# Tuning a minibinder against B9 domain-containing protein 1

The target is the C2 B9-type domain of *Xenopus laevis* B9 domain-containing protein 1.

Target sequence: FLLNVSGQIESAEFPEFDDLYCKYSFVYGHDWAPTSGIEEGISQITSKSQGGKQTLVWNFPVEITFKSTNPYGWPQIVISVYGPDVFGNDVVRGYGAVHLPFTPGRHTRTIPMFVPESS

Starting binder sequence: DENILDEDVDGMNPAETHALIERAIAAGKAGDDSSADVARLLARLPESGLLKATDYTVTVRFTTSLPPDGDDDDELIKRINLLYNN

Computed backbone of the complex, before any changes:
């Protein structure tokens, strides 16, 4: 069977940060293979609007098709969000991942983000 | 390193945690089944104190299709539910 996916990494909610970009990758099991599209990408940097919005908007396009004989190892999109620190260096601000939708149709997913911390 | 989800993560510093996550992504891009569950890895690490769950989110919008071939749709749906909705 084929899994065709098109859409976008629409937006992010990072209240404490501005000037962020994201990197995405697809991860998938060994019975899956991409047949067309783009397996990874890096968005433009986006900033909060001058109107006081807290939402960072990318609208960054994603398109990929997979083939498989086995639903095991269902593809995930992995998203890493980056932004500048106080020295101007890019550091990761969050990681998130979800499975691609299991059903045909239009889907919106709000992906929670996690950040490494000193324990 | 066959199953990243089972690695001992005690005592990792932030740089080691970043390296573990990047290694999981790289293995998943190579089609390693253990790293194909990056979402499960990210959910596990906060309990060990290596990740902080945040209020931050990313919203994605996808349109998906499984092109119709007719014969195997019901079995595919059953297998998906067994693997991911249990």
């Amino acid at each position: 069977f084929l899994l065709n996916v098109s859409g976008q990494i629409e937006s992010a909610e990072f209240p404490e940060f501005d000037d962020l970009y994201c990197k995405y990758s697809f991860v998938y099991g060994h019975d899956w293979a991409p047949t067309s599209g783009i397996e990874e990408g890096i968005s433009q940097i986006t900033s909060k609007s001058q109107g006081g919005k807290q939402t960072l908007v990318w609208n960054f396009p994603v398109e990929i098709t997979f083939k498989s004989t086995n639903p095991y190892g269902w593809p995930q999109i992995v998203i890493s969000v980056y932004g500048p620190d106080v020295f101007g260096n890019d550091v990761v601000r969050g990681y998130g991942a979800v499975h691609l939708p299991f059903t045909p149709g239009r889907h919106t997913r709000t992906i929670p983000m996690f950040v490494p911390e000193s324990s | 390193d066959e199953n990243i989800l089972d690695e001992d993560v005690d005592g990792m510093n932030p740089a080691e945690t970043h390296a573990l996550i990047e290694r999981a992504i790289a293995a998943g891009k190579a089609g390693d089944d253990s790293s194909a569950d990056v979402a499960r890895l990210l959910a596990r690490l906060p309990e060990s104190g290596l990740l902080k769950a945040t209020d931050y989110t990313v919203t994605v919008r996808f349109t998906t299709s499984l092109p119709p071939d007719g014969d195997d749709d019901d079995e595919l749906i059953k297998r998906i539910n067994l693997l991911y909705n249990n």

All structures and effects on binding described here are computed predictions, not measurements.

## The short strand and nearby loops

The first candidate is M12T/Y56V, changing two binder loop residues. Met12 only grazes target Ser119. Tyr56 lies against target Phe14, Pro15, Glu16, Phe17 and Met113, hydrogen-bonding to Glu16 and, through its backbone, to Met113.

The pair is a poorer predicted binder, so the starting design remains the baseline. Thr12 makes no lasting contact, while Val56 keeps target Phe14 and Met113 but loses Pro15, Glu16 and Phe17. Valine probably lacks the reach of the tyrosine ring and hydroxyl, although the two mutations cannot be judged separately.

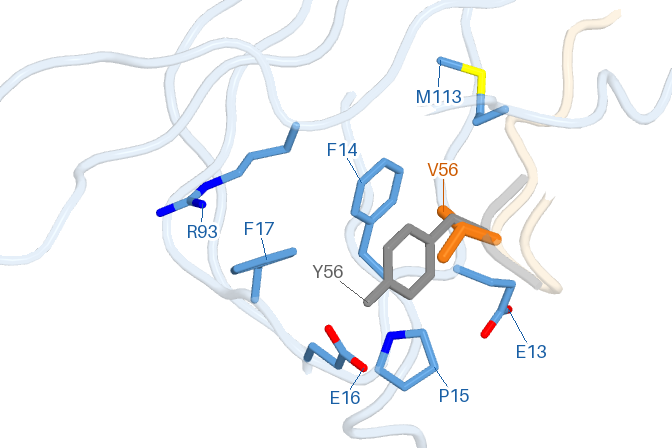
Y56V, with the old side chain in gray, the new one in orange, and target residues including Phe14, Glu16, Phe17 and Met113 in blue. The close-ups each come from a single predicted structure, whose polar contacts are dashed; the text goes by what most predictions agree on, which may be fewer bonds.

A53W enlarges an alanine in the binder's short first strand that touches target Phe114. It is predicted to be tolerated, without gain, and is not kept. Tryptophan has the same partner as alanine, suggesting that the extra bulk finds little more to hold.

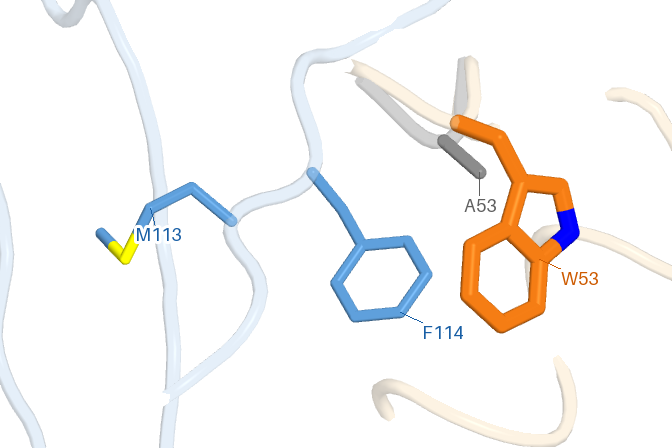
A53W beside target Met113 and Phe114.

## Helix 1 and the long strand

In E22W/R61L, the replaced binder residues are Glu22 of helix 1, which hydrogen-bonds to target Tyr95, and Arg61 of the long second strand. That arginine pairs its backbone with target Gln8, touches Thr108 and forms a salt bridge with Glu10.

The candidate ranks level with the baseline, which stands. Trp22 both hydrogen-bonds to and rests on target Tyr95. Leu61 loses the salt bridge but keeps the backbone bond and lies against target Gln8, Glu10 and Thr108. Either the salt bridge matters little or the added packing offsets its loss.

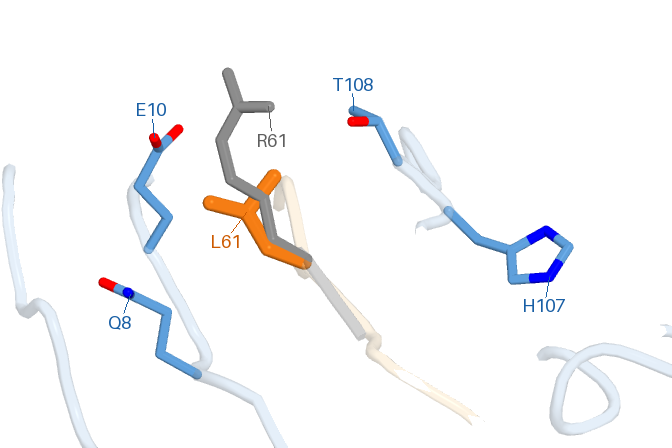
R61L among target Gln8, Glu10, His107 and Thr108.

Further along the binder's long strand, T63H replaces a threonine whose backbone pairs with target Ser6. The prediction hardly moves, and threonine stays. Histidine keeps the same bond and adds no contact, so its ring appears to offer nothing here.

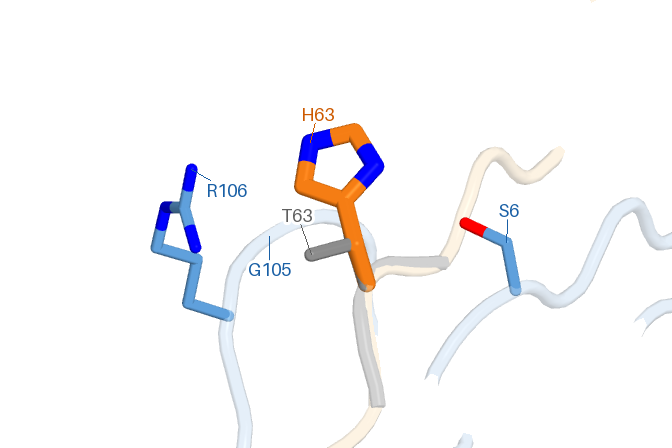
T63H near target Ser6, Gly105 and Arg106.

T54F/V58S alters a loop and the long strand together. Binder Thr54 hydrogen-bonds to the backbone of target Met113 and touches Val115. Binder Val58 pairs with target Ile111 and sits against Trp58, Ile79 and Met113.

This candidate comes out neither ahead nor behind and is set aside. Phe54 gives up the hydrogen bonds and leans on target Val115 and Glu117. Ser58 keeps its backbone bond and target Met113, but loses Trp58 and Ile79. The strand pairing may be enough to hold this segment, though compensation between the mutations is also possible.

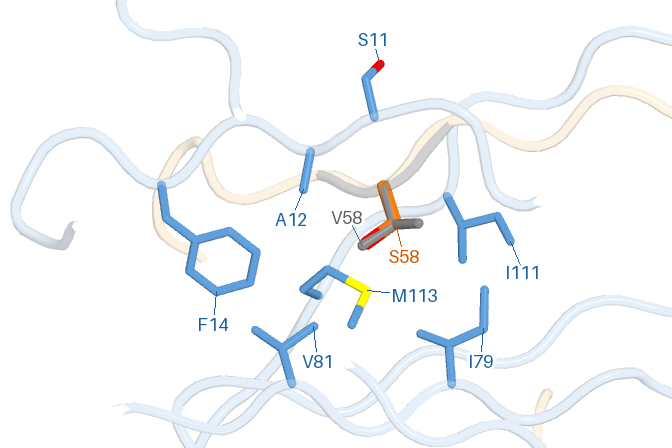
V58S with target residues including Ile79, Ile111 and Met113.

## Helix 2 and its flanking loops

D37N removes the charge from a binder loop residue that only brushes target Gln76 and His99. It ranks about the same and is not retained. Asn37 hydrogen-bonds to target Gln76, but neighboring binder Val38 loses its own bond to that residue, which looks like an even trade.

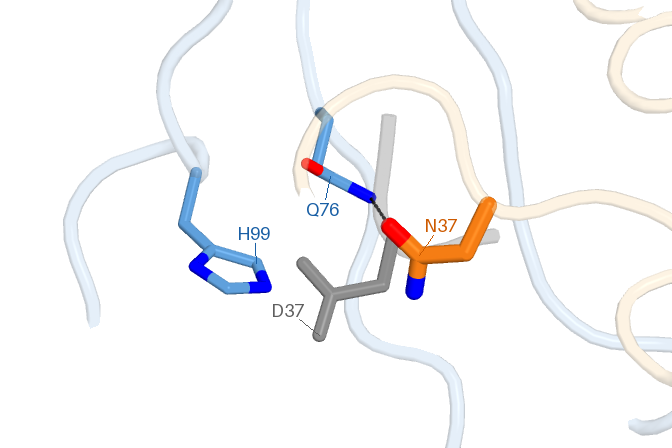
D37N next to target Gln76 and His99.

In the loop after helix 2, L50P replaces a binder leucine whose backbone hydrogen-bonds to target Glu117. The result is an equivalent predicted binder, leaving the baseline unchanged. Pro50 preserves that bond, so the loop apparently accommodates proline's restricted geometry.

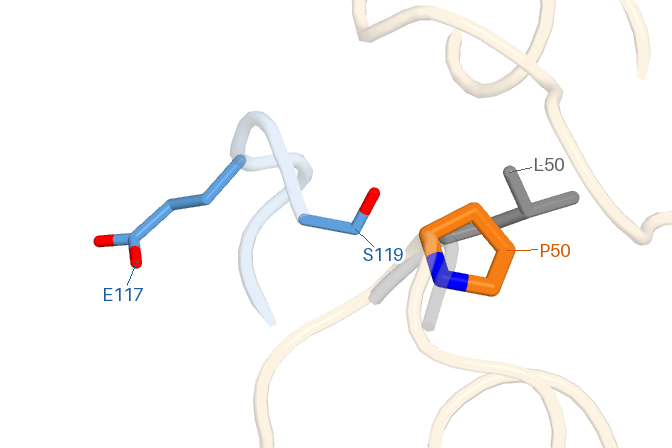
L50P beside target Glu117 and Ser119.

A39N puts a polar side chain in helix 2, where binder Ala39 touches target Ala97 and bonds through its backbone to Gln76. The mutation is predicted to be neutral and is left out. Asn39 keeps those contacts and adds a hydrogen bond to target His99. Hydrogen bonds lost elsewhere, or the cost of stripping water from the amide, may cancel the gain.

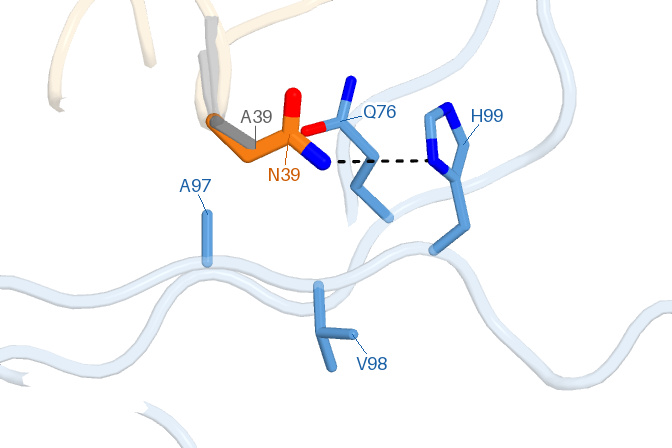
A39N with target Gln76, Ala97, Val98 and His99.

L50V returns to binder Leu50 and its backbone bond with target Glu117. This candidate comes out far ahead in the prediction and becomes the baseline. Val50 makes the same bond, and little shifts elsewhere, so the contacts do not explain the gain. One possibility is that valine, branched close to the backbone, favors the extended shape leading into the short strand more than leucine or proline does.

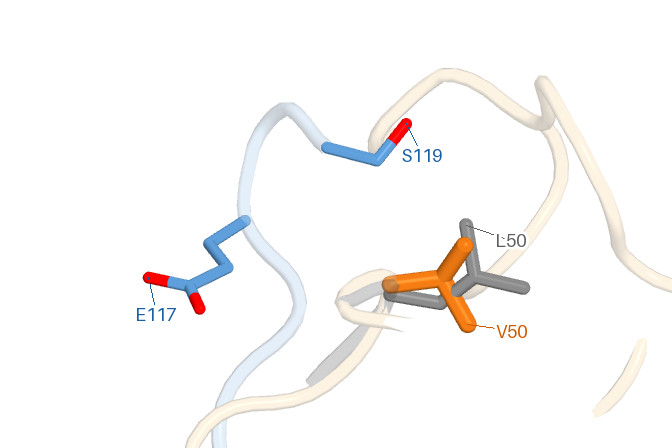
L50V beside target Glu117 and Ser119.

## The end of helix 2 and both faces of the long strand

P46H/T64A combines changes in helix 2 and the long strand. Binder Pro46 rests on target Phe114. Binder Thr64 touches target Val5 and Pro101 and hydrogen-bonds to the backbones of Thr103 and Gly105.

The pair ranks higher, and both mutations join the baseline. His46 still meets target Phe114, while Ala64 retains only Pro101 and the backbone pairing with Gly105. These local contacts do not account for the improvement. Removing a proline might relax the helix, but neither mutation is tested alone.

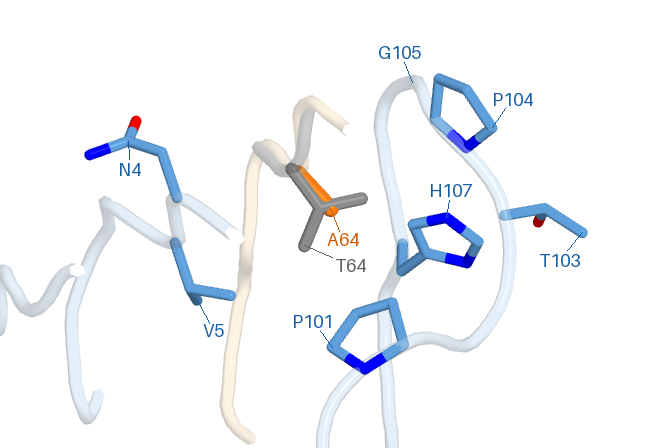
T64A among target residues including Val5, Pro101, Thr103 and Gly105.

F62T shrinks binder Phe62, which pairs with target His107 and reaches a hydrophobic cluster of target Val5, Val62, Ile77, Leu100 and Pro101. It is predicted to be tolerated, with no advantage, so phenylalanine remains. Thr62 keeps just target Val5 and the backbone bond. Filling this cluster may matter less than maintaining the strand, a shape that suits threonine.

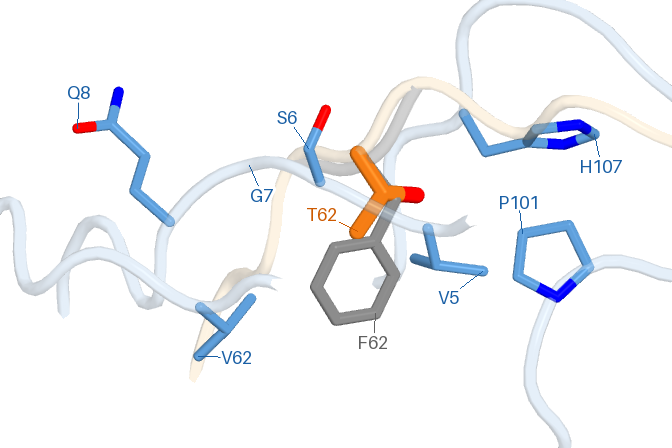
F62T with target residues including Val5, Val62, Pro101 and His107.

F62L/T63E changes the same phenylalanine along with binder Thr63, the backbone partner of target Ser6. The candidate ties with the baseline and is not adopted. Leu62 touches target Val5 and Pro101, and both positions keep their backbone bonds. Preserved pairing is again a plausible reason for the tolerance.

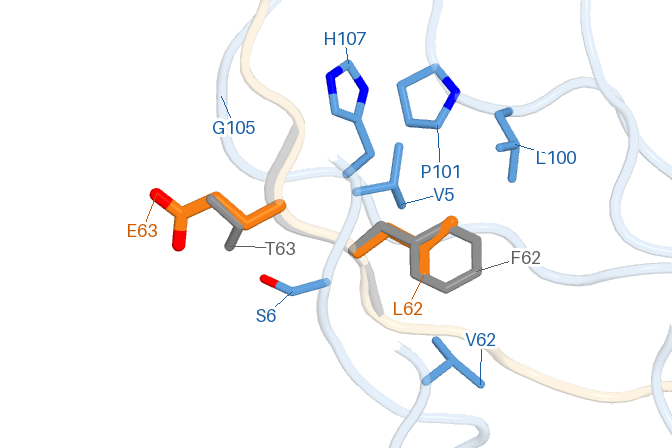
F62L/T63E near target residues including Val5, Ser6, Pro101 and His107.

At the end of the long strand, P67D replaces a binder proline lying against target Leu2. The mutation is predicted to be advantageous and enters the baseline. Asp67 now pairs its backbone with target Leu2, while binder Leu66 and Asp71 gain contacts with target Phe1. Proline has no backbone NH to donate, so replacing it probably lets the pairing extend. Whether aspartate itself is needed is untested.

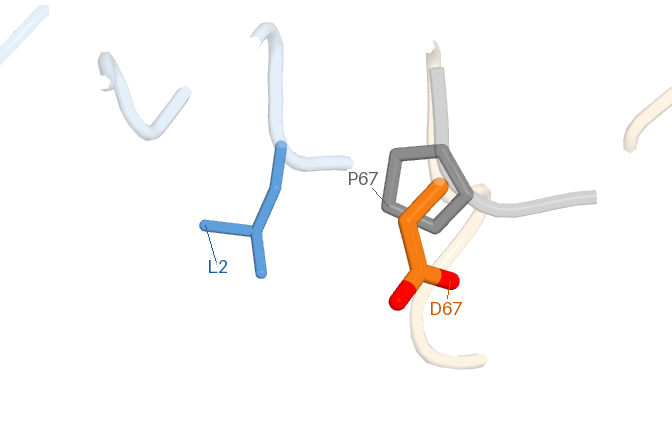
P67D beside target Leu2.

At the strand's other end, T57K replaces binder Thr57, which pairs with target Glu13 and touches Thr110. Its rank is essentially unchanged, and the baseline holds. Lys57 keeps these contacts and also lies along target Glu13, but forms no salt bridge, perhaps explaining why the opposite charge brings no benefit.

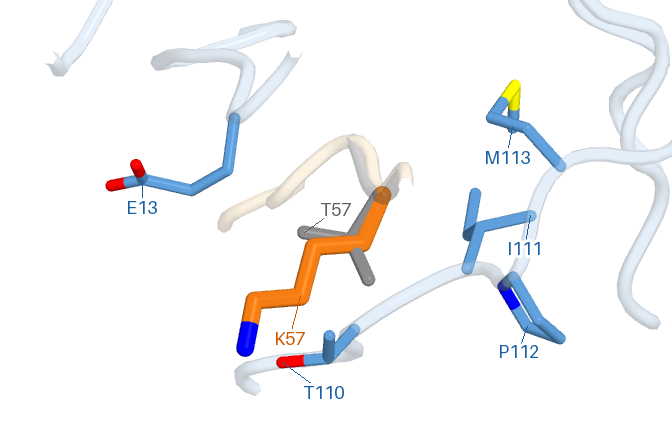
T57K with target residues including Glu13 and Thr110.

T63D revisits binder Thr63, opposite target Ser6. It comes out behind in the prediction and is dropped. The backbone bond survives, but binder Arg61 loses contact with target Thr108, and binder Arg79 loses its bond to target Asn70. Charge alone seems an unlikely cause, since glutamate is tolerated alongside F62L on an earlier baseline. Aspartate suits the middle of a strand less well than threonine, histidine or glutamate, which could explain the difference.

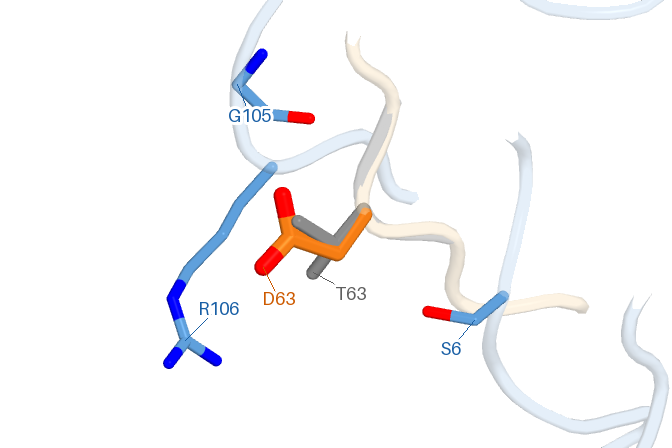
T63D near target Ser6, Gly105 and Arg106.

## The whole interface

The best design carries P46H/L50V/T64A/P67D. It is a far better predicted binder than the start, with a confidently modelled interface.

Final binder sequence: DENILDEDVDGMNPAETHALIERAIAAGKAGDDSSADVARLLARLHESGVLKATDYTVTVRFTASLDPDGDDDDELIKRINLLYNN

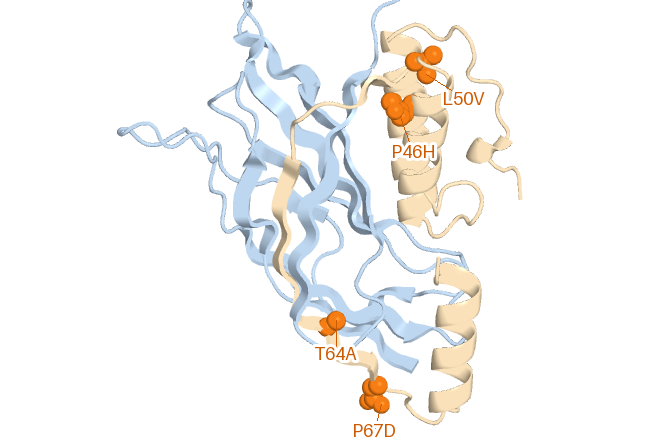
The final complex, with the target in pale blue, the binder in pale orange, and side chains that differ from the start as orange spheres.

The predictions favor a binder whose long strand, residues 57 to 67, pairs with the target's backbone all the way to target Leu2. Around it, binder His18 meets target Tyr95, Leu51 meets target Phe114, and Ile80 and Tyr84 cover target Trp74 and Phe102, although no mutation tests these contacts.

The preferred binder residues are valine at 50, a backbone hydrogen-bond donor such as aspartate at 67, and histidine at 46 together with alanine at 64. Tyrosine is probably worth keeping at 56, whereas position 62 accepts smaller side chains. Extra bulk at 53 and new hydrogen bonds at 37 or 39 bring no predicted gain. The predictions argue against aspartate at 63, proline at 67 and, less certainly, a small side chain at 56.